# Substitutions in a minibinder against a DUF3486 family protein

The starting design is a 76-residue minibinder that lays two helices against a helical stretch of its target, a DUF3486 family protein from unclassified Oscillospiraceae. Every structure and outcome here is computed, and none is measured.

Target sequence: MPLKNGAKHGGRERERRRCMLTEADRSVLNEVYRSSKAGVDAVHAVIAKVYDDDLALDLNRLAYEYSKIEERASSRLYENGFRPKGDGLMEQAVQWGNLQLNTLTNISTEHIARLMIQDSAGKMLAMKQMMRDQTACGKMSMELAEELTGFEKKAIRRLKAYVEE

Starting binder sequence: SLLRRVFRRFLRIMPELAREIFRLADDDEEAEKVFKAVKKYFTKILERILRKVAEAGGDDDEEELRRLLRELRRNQ

Here is the predicted structure of the unmutated complex.
Amino acid sequence: MPLKNGAKHGGRERERRRCMLTEADRSVLNEVYRSSKAGVDAVHAVIAKVYDDDLALDLNRLAYEYSKIEERASSRLYENGFRPKGDGLMEQAVQWGNLQLNTLTNISTEHIARLMIQDSAGKMLAMKQMMRDQTACGKMSMELAEELTGFEKKAIRRLKAYVEE
Amino acid sequence: SLLRRVFRRFLRIMPELAREIFRLADDDEEAEKVFKAVKKYFTKILERILRKVAEAGGDDDEEELRRLLRELRRNQ
């Protein structure tokens, strides 16, 4: 209960608004931050290997959209006195390394698109699990999480254009 | 051979992995620990891949596989 109970200064109404985040809200918002940041990192891990101009454009636009969602989640956390927590160094290294190994001998457009689809699907499932687990989450936090999962669905549909069935 | 190509490309990733980890880290000691752990993890994955490739390639790859696995163990 660190900062919420100690402030009896001017600006009290703003501090109360920022301290209205529940533990469920923090968990959901942090997962939005972590997941969207991981999405940016995944694009950056492979973009230099992408030779198809359309895929490169699509992936860069995905990274941009992830970064906007990441910023909104982090801003809401900071405004309420909480610092966003990303993946640890080990997890970031494993994510980067896995993408390098999966593109070791195959950088075809279809293969890279499949890797990005798998990345989006995994993050979407994890986000949905967090949303189910945090039933006390407020409307604004839930809406941002829903925006992220909706974006992941759209990303998967777009990337499927590069994958033959 | 496919075995040697895969091995060479893996070896080229290791310096890049180190640079990325040290770029991300705030503490050099932590970065070294993470690099060592991740290198071991990916070395095990490569061993599995090389064994599968050798099995598909038949008996002429068996000695090359053993040589590459010894080199991997020295580099951990």

At one end of the site, binder Ile21, Leu24, Ala25, Glu30 and Val34 gather around target Leu89. In the middle, binder Glu16, Leu17 and Glu20 meet target Trp96. At the other end, binder Phe10, Phe42 and Ile45 cover target Leu101, while binder Arg9 reaches target Leu104 in the adjoining loop. Each trial alters the parent sequence, meaning the best design so far.

## Trial 1: Arg9 to Glu, Glu20 to Tyr, Ile21 to Tyr

Problem: In the binder's first helix, Arg9 touches target Leu104 and hydrogen-bonds to its backbone, Glu20 touches target Trp96, and Ile21 meets target Leu89 and Ala93. What follows from changing Arg9 to Glu and both others to Tyr?

Solution: The set is predicted to be strongly deleterious. No reliable binding arrangement emerges, so the charge reversal and the added bulk cannot be judged separately.

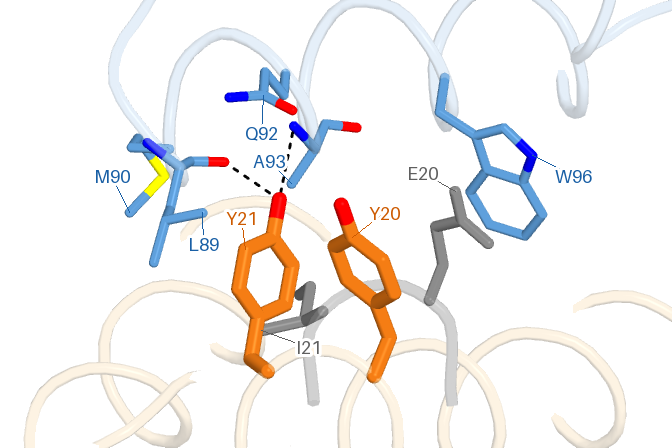
Binder Ile21 to Tyr and Glu20 to Tyr, with old side chains gray, new ones orange, and target Leu89, Met90, Gln92, Ala93 and Trp96 blue. Each close-up shows one of several predicted models, with close polar atoms joined by dashes; the discussion ignores those that don't recur across predictions.

## Trial 2: Ile21 to Ser

Problem: Binder Ile21 rests against target Leu89 and Ala93. Can a small, polar serine take its place?

Solution: This is expected to hurt greatly, and the binder can no longer be placed with confidence. Serine probably offers too little nonpolar surface to this hydrophobic patch.

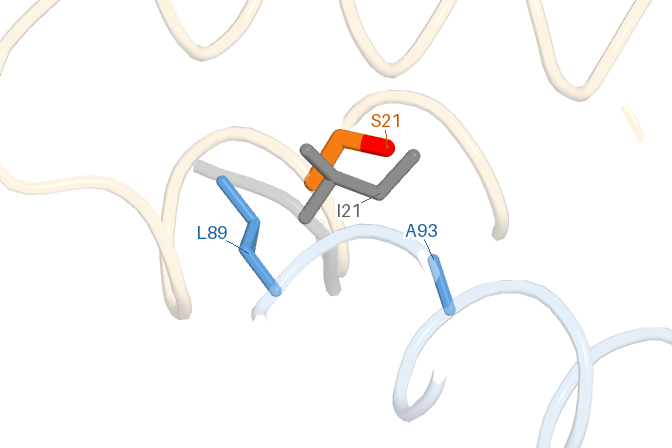
Binder Ile21 to Ser, beside target Leu89 and Ala93.

## Trial 3: Glu30 to Ile

Problem: Glu30, in the binder's second helix, lies against target Leu89. How does hydrophobic isoleucine compare?

Solution: It is inferior by the score. Ile30 makes no lasting target contact. Binder Ala25 also loses target Leu89 and binder Glu20 loses target Trp96, although binder Leu17 gains target Ala93. The branched side chain may sit less easily here than flexible glutamate.

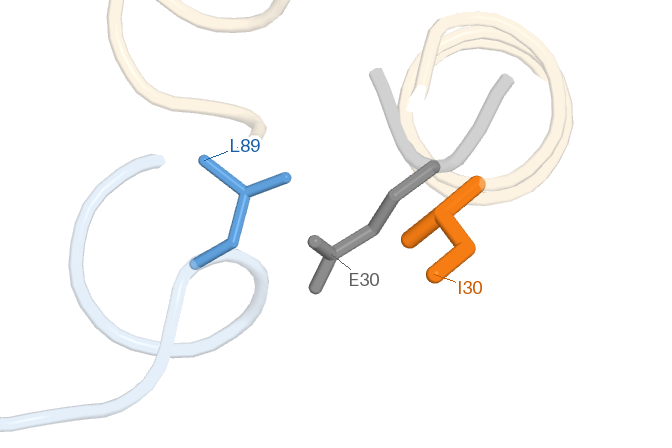
Binder Glu30 to Ile, beside target Leu89.

## Trial 4: Glu16 to Asn, Glu30 to Tyr, Phe42 to Tyr

Problem: Binder Glu16 touches target Trp96, Glu30 touches target Leu89, and Phe42 spans target Val94, Gly97, Asn98 and Leu101. What happens with asparagine at 16 and tyrosines at 30 and 42?

Solution: Together they are expected to hurt. Asn16 and Tyr30 keep their partners, but binder Ala25 loses target Leu89. Tyr42 touches target Gly97 and Leu101 and hydrogen-bonds to Asn98 and to the backbone of Val94 and Asn98. New hydrogen bonds do not guarantee a gain, though no single substitution can be blamed.

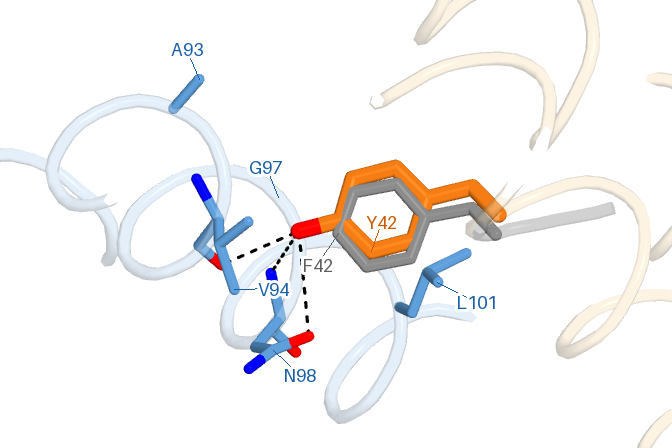
Binder Phe42 to Tyr, with target Ala93, Val94, Gly97, Asn98 and Leu101.

## Trial 5: Ile13 to Asn

Problem: Ile13, in the binder's first helix, leans on target Gln100. Does asparagine suit this polar neighbour?

Solution: The variant is far inferior by the score and yields no dependable model of the complex. The likely need here is nonpolar packing, even beside a glutamine.

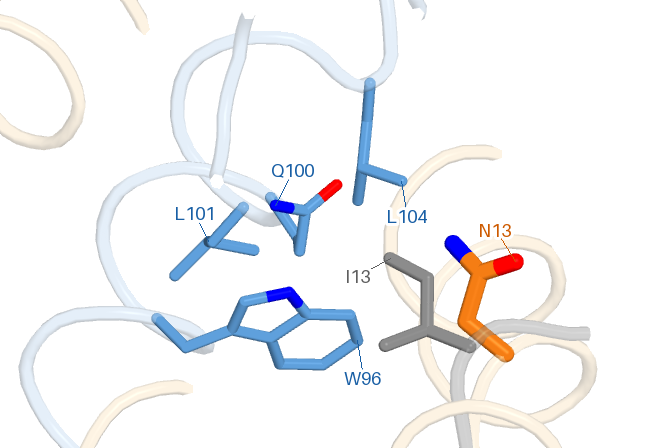
Binder Ile13 to Asn, with target Trp96, Gln100, Leu101 and Leu104.

## Trial 6: Arg9 to Leu, Ala25 to Arg, Phe42 to Met

Problem: Binder Arg9 holds target Leu104, Ala25 in the binder's loop touches target Leu89, and Phe42 covers the surface around target Gly97. How do leucine, arginine and methionine, respectively, fare?

Solution: They are predicted to be highly deleterious, leaving the binder's position uncertain. Leucine cannot make the Arg9 hydrogen bond, which may contribute, but the other substitutions could matter as much.

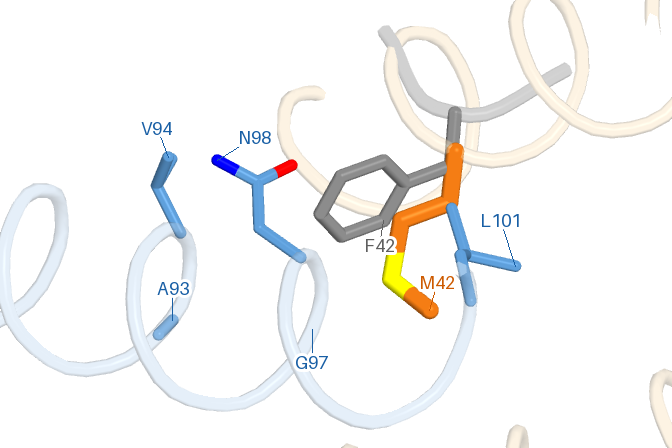
Binder Phe42 to Met, with target Ala93, Val94, Gly97, Asn98 and Leu101.

## Trial 7: Phe10 to Tyr

Problem: Phe10, in the binder's first helix, sits against target Leu101. What does the extra hydroxyl of tyrosine do?

Solution: It is predicted to be neutral, and the parent sequence keeps Phe10. Tyr10 still meets Leu101, suggesting that the shared ring does the work.

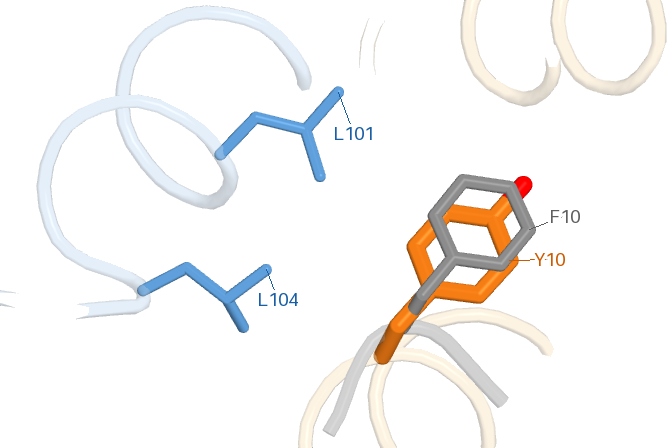
Binder Phe10 to Tyr, beside target Leu101 and Leu104.

## Trial 8: Val6 to Tyr, Arg9 to Leu, Ala31 to Ser

Problem: Binder Val6 grazes target Leu104 and Thr105, Arg9 bonds to the Leu104 backbone, and Ala31 just reaches target Leu89. What if they become tyrosine, leucine and serine, respectively?

Solution: This combination is expected to hurt badly, and no trustworthy bound structure results. Every set replacing Arg9 has fared this way, which hints at its importance, although none isolates it.

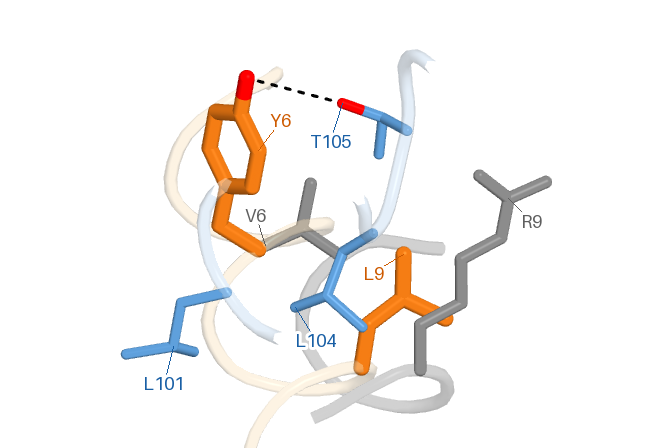
Binder Arg9 to Leu and Val6 to Tyr, with target Leu101, Leu104 and Thr105.

## Trial 9: Leu2 to Tyr, Leu46 to Phe, Ala56 to Gln

Problem: Leu2 in the binder's first helix and Leu46 and Ala56 in its second have no consistent contact with the target. Does changing them to tyrosine, phenylalanine and glutamine matter?

Solution: The result is far superior by the score and becomes the parent sequence. Phe46 reaches target Leu104, Tyr2 brushes target Thr105, and binder Val6 now settles against Thr105, while Gln56 stays off the interface. Fuller coverage of the target's loop is a plausible reason, but the credit belongs to the set.

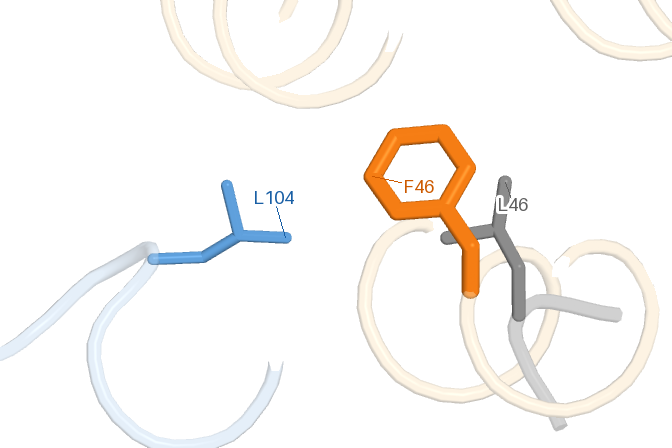
Binder Leu46 to Phe, beside target Leu104.

## Trial 10: Ile13 to Gln

Problem: In the new parent sequence, binder Ile13 contacts target Trp96, Gln100 and Leu104. Can glutamine, longer than asparagine, serve here?

Solution: Glutamine is predicted to be severely deleterious. It only skims those same residues. Both amides tried here fare poorly, supporting the inference that this position needs a hydrophobic side chain.

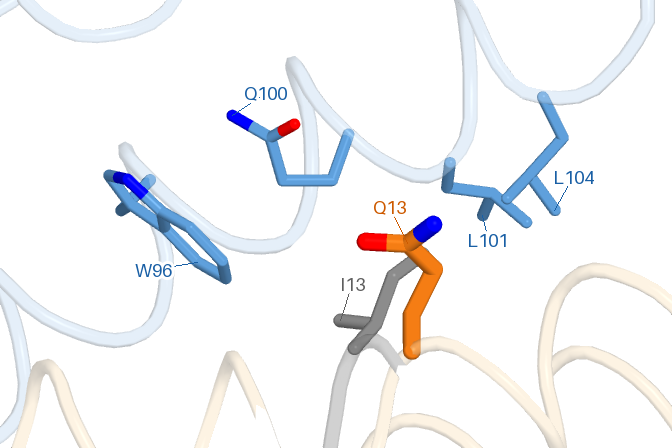
Binder Ile13 to Gln, with target Trp96, Gln100, Leu101 and Leu104.

## Trial 11: Ala37 to Phe

Problem: Ala37, in the binder's second helix, scarcely reaches target Met90. What does a large phenylalanine ring change?

Solution: The variant is about level by the score and is not kept. Phe37 lies against Met90, but binder Val38 loses its contact there, so the gain and loss may cancel.

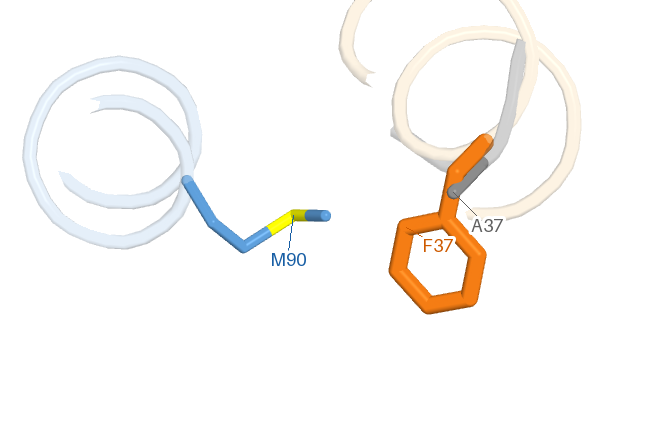
Binder Ala37 to Phe, beside target Met90.

## Trial 12: Ile45 to Leu

Problem: Ile45, in the binder's second helix, touches target Leu101. Does the different branching of leucine matter?

Solution: The swap is expected to make little difference, so Ile45 stays. Leu45 retains the contact, which apparently tolerates either aliphatic shape.

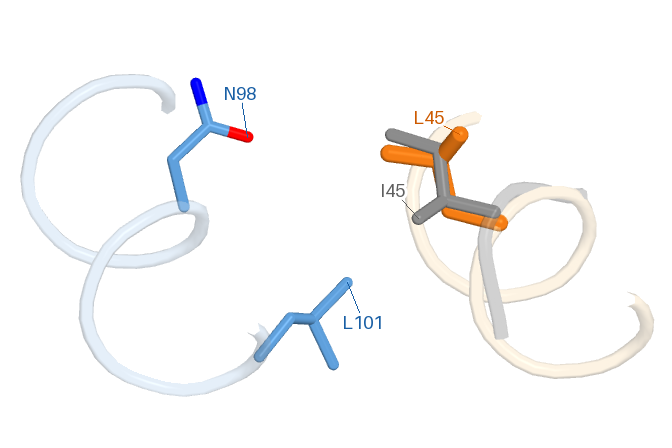
Binder Ile45 to Leu, beside target Asn98 and Leu101.

## Trial 13: Glu20 to Arg

Problem: Binder Glu20 lies against target Trp96. What comes of reversing its charge with arginine?

Solution: The substitution is predicted to be beneficial and joins the parent sequence. Arg20 touches the same tryptophan, so the contacts alone do not explain the gain. A positive group may suit the electron-rich indole ring better than a carboxylate does.

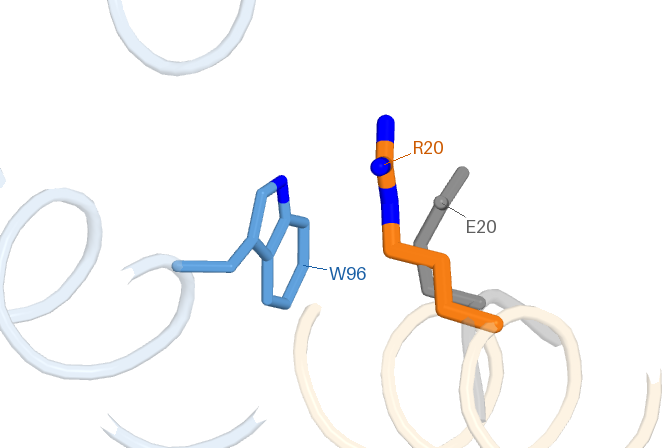
Binder Glu20 to Arg, beside target Trp96.

## Trial 14: Phe42 to Leu

Problem: Phe42, in the binder's second helix, covers target Val94, Gly97, Asn98 and Leu101. How does the smaller leucine fare?

Solution: Leucine is expected to help and is carried forward. It keeps Gly97 and Leu101, while binder Tyr41 now touches Val94 and hydrogen-bonds to Asn98. Binder Ala37 replaces Val38 against target Met90, and binder Leu17 and Leu24 lose target Ala93 and Gln92, respectively. Removing the ring perhaps lets the second helix settle more favorably.

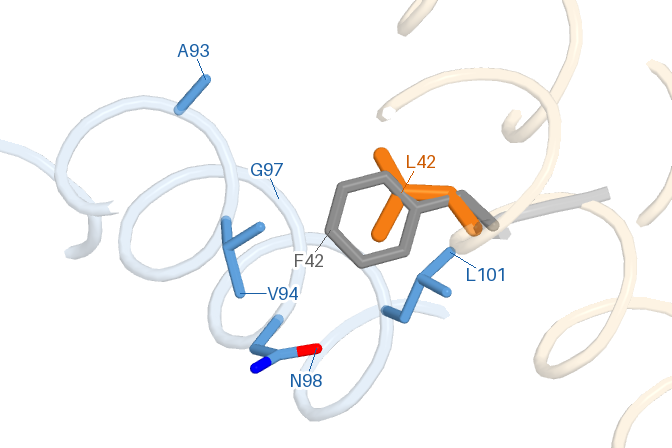
Binder Phe42 to Leu, with target Ala93, Val94, Gly97, Asn98 and Leu101.

## Trial 15: Ile21 to Val

Problem: Binder Ile21 still bridges target Leu89 and Ala93. What happens with valine, one carbon smaller?

Solution: The change is predicted to be neutral, and Ile21 remains. Val21 keeps Leu89 but gives up Ala93. Set beside the serine result, this suggests that nonpolar contact with Leu89 is the more important part.

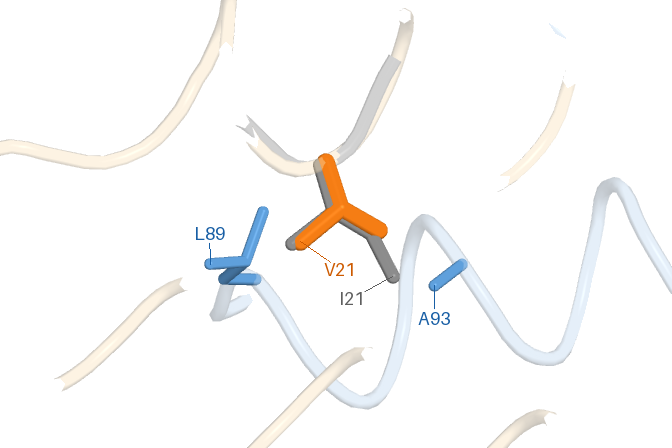
Binder Ile21 to Val, beside target Leu89 and Ala93.

## Trial 16: Leu17 to Phe, Arg20 to Trp, Val38 to Trp

Problem: Binder Leu17 and Arg20 touch target Trp96, and Val38 touches target Ala93. What do phenylalanine at 17 and tryptophans at 20 and 38 bring?

Solution: By the score, this design is far inferior. Phe17 meets target Ala93 and Trp96, while Trp20 shifts to target Gln92 and Ala93. Trp38 spreads over target Met90, Ala93, Trp96 and Gly97 and hydrogen-bonds to the Ala93 backbone. Binder Ile21 loses Ala93, suggesting that the rings crowd this spot, though their separate effects are unknown.

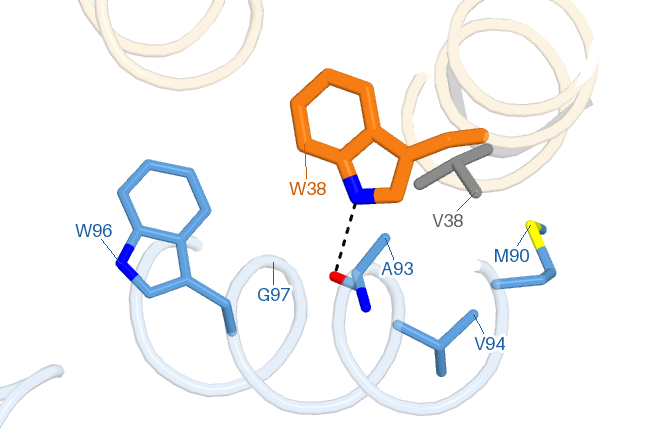
Binder Val38 to Trp, with target Met90, Ala93, Val94, Trp96 and Gly97.

## The final design and what the target wants

The best design comes from trial 14 and carries Leu2 to Tyr, Glu20 to Arg, Phe42 to Leu, Leu46 to Phe and Ala56 to Gln. It is far superior to the start by the score, with a confidently predicted interface.

Final binder sequence: SYLRRVFRRFLRIMPELARRIFRLADDDEEAEKVFKAVKKYLTKIFERILRKVAEQGGDDDEEELRRLLRELRRNQ

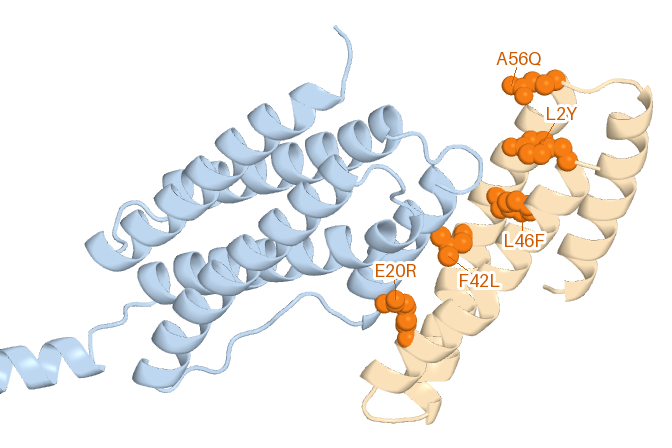
The whole final complex, with the target pale blue, the binder pale orange and side chains that differ from the start as orange spheres.

The predictions favor a largely hydrophobic binder face along the target helix. Its clearest supports are Ile13 against target Trp96 and Gln100, and isoleucine or valine at binder position 21 against target Leu89. Around target Leu101, they accept phenylalanine or tyrosine at 10 and isoleucine or leucine at 45, and prefer leucine to phenylalanine at 42. Beside target Trp96, they prefer arginine to glutamate at 20. At the target's loop they favor Arg9 and Phe46, although both are tested only alongside other substitutions.

The predictions argue against polar side chains at binder positions 13 and 21, isoleucine at 30, and large aromatic rings placed together at 17, 20 and 38.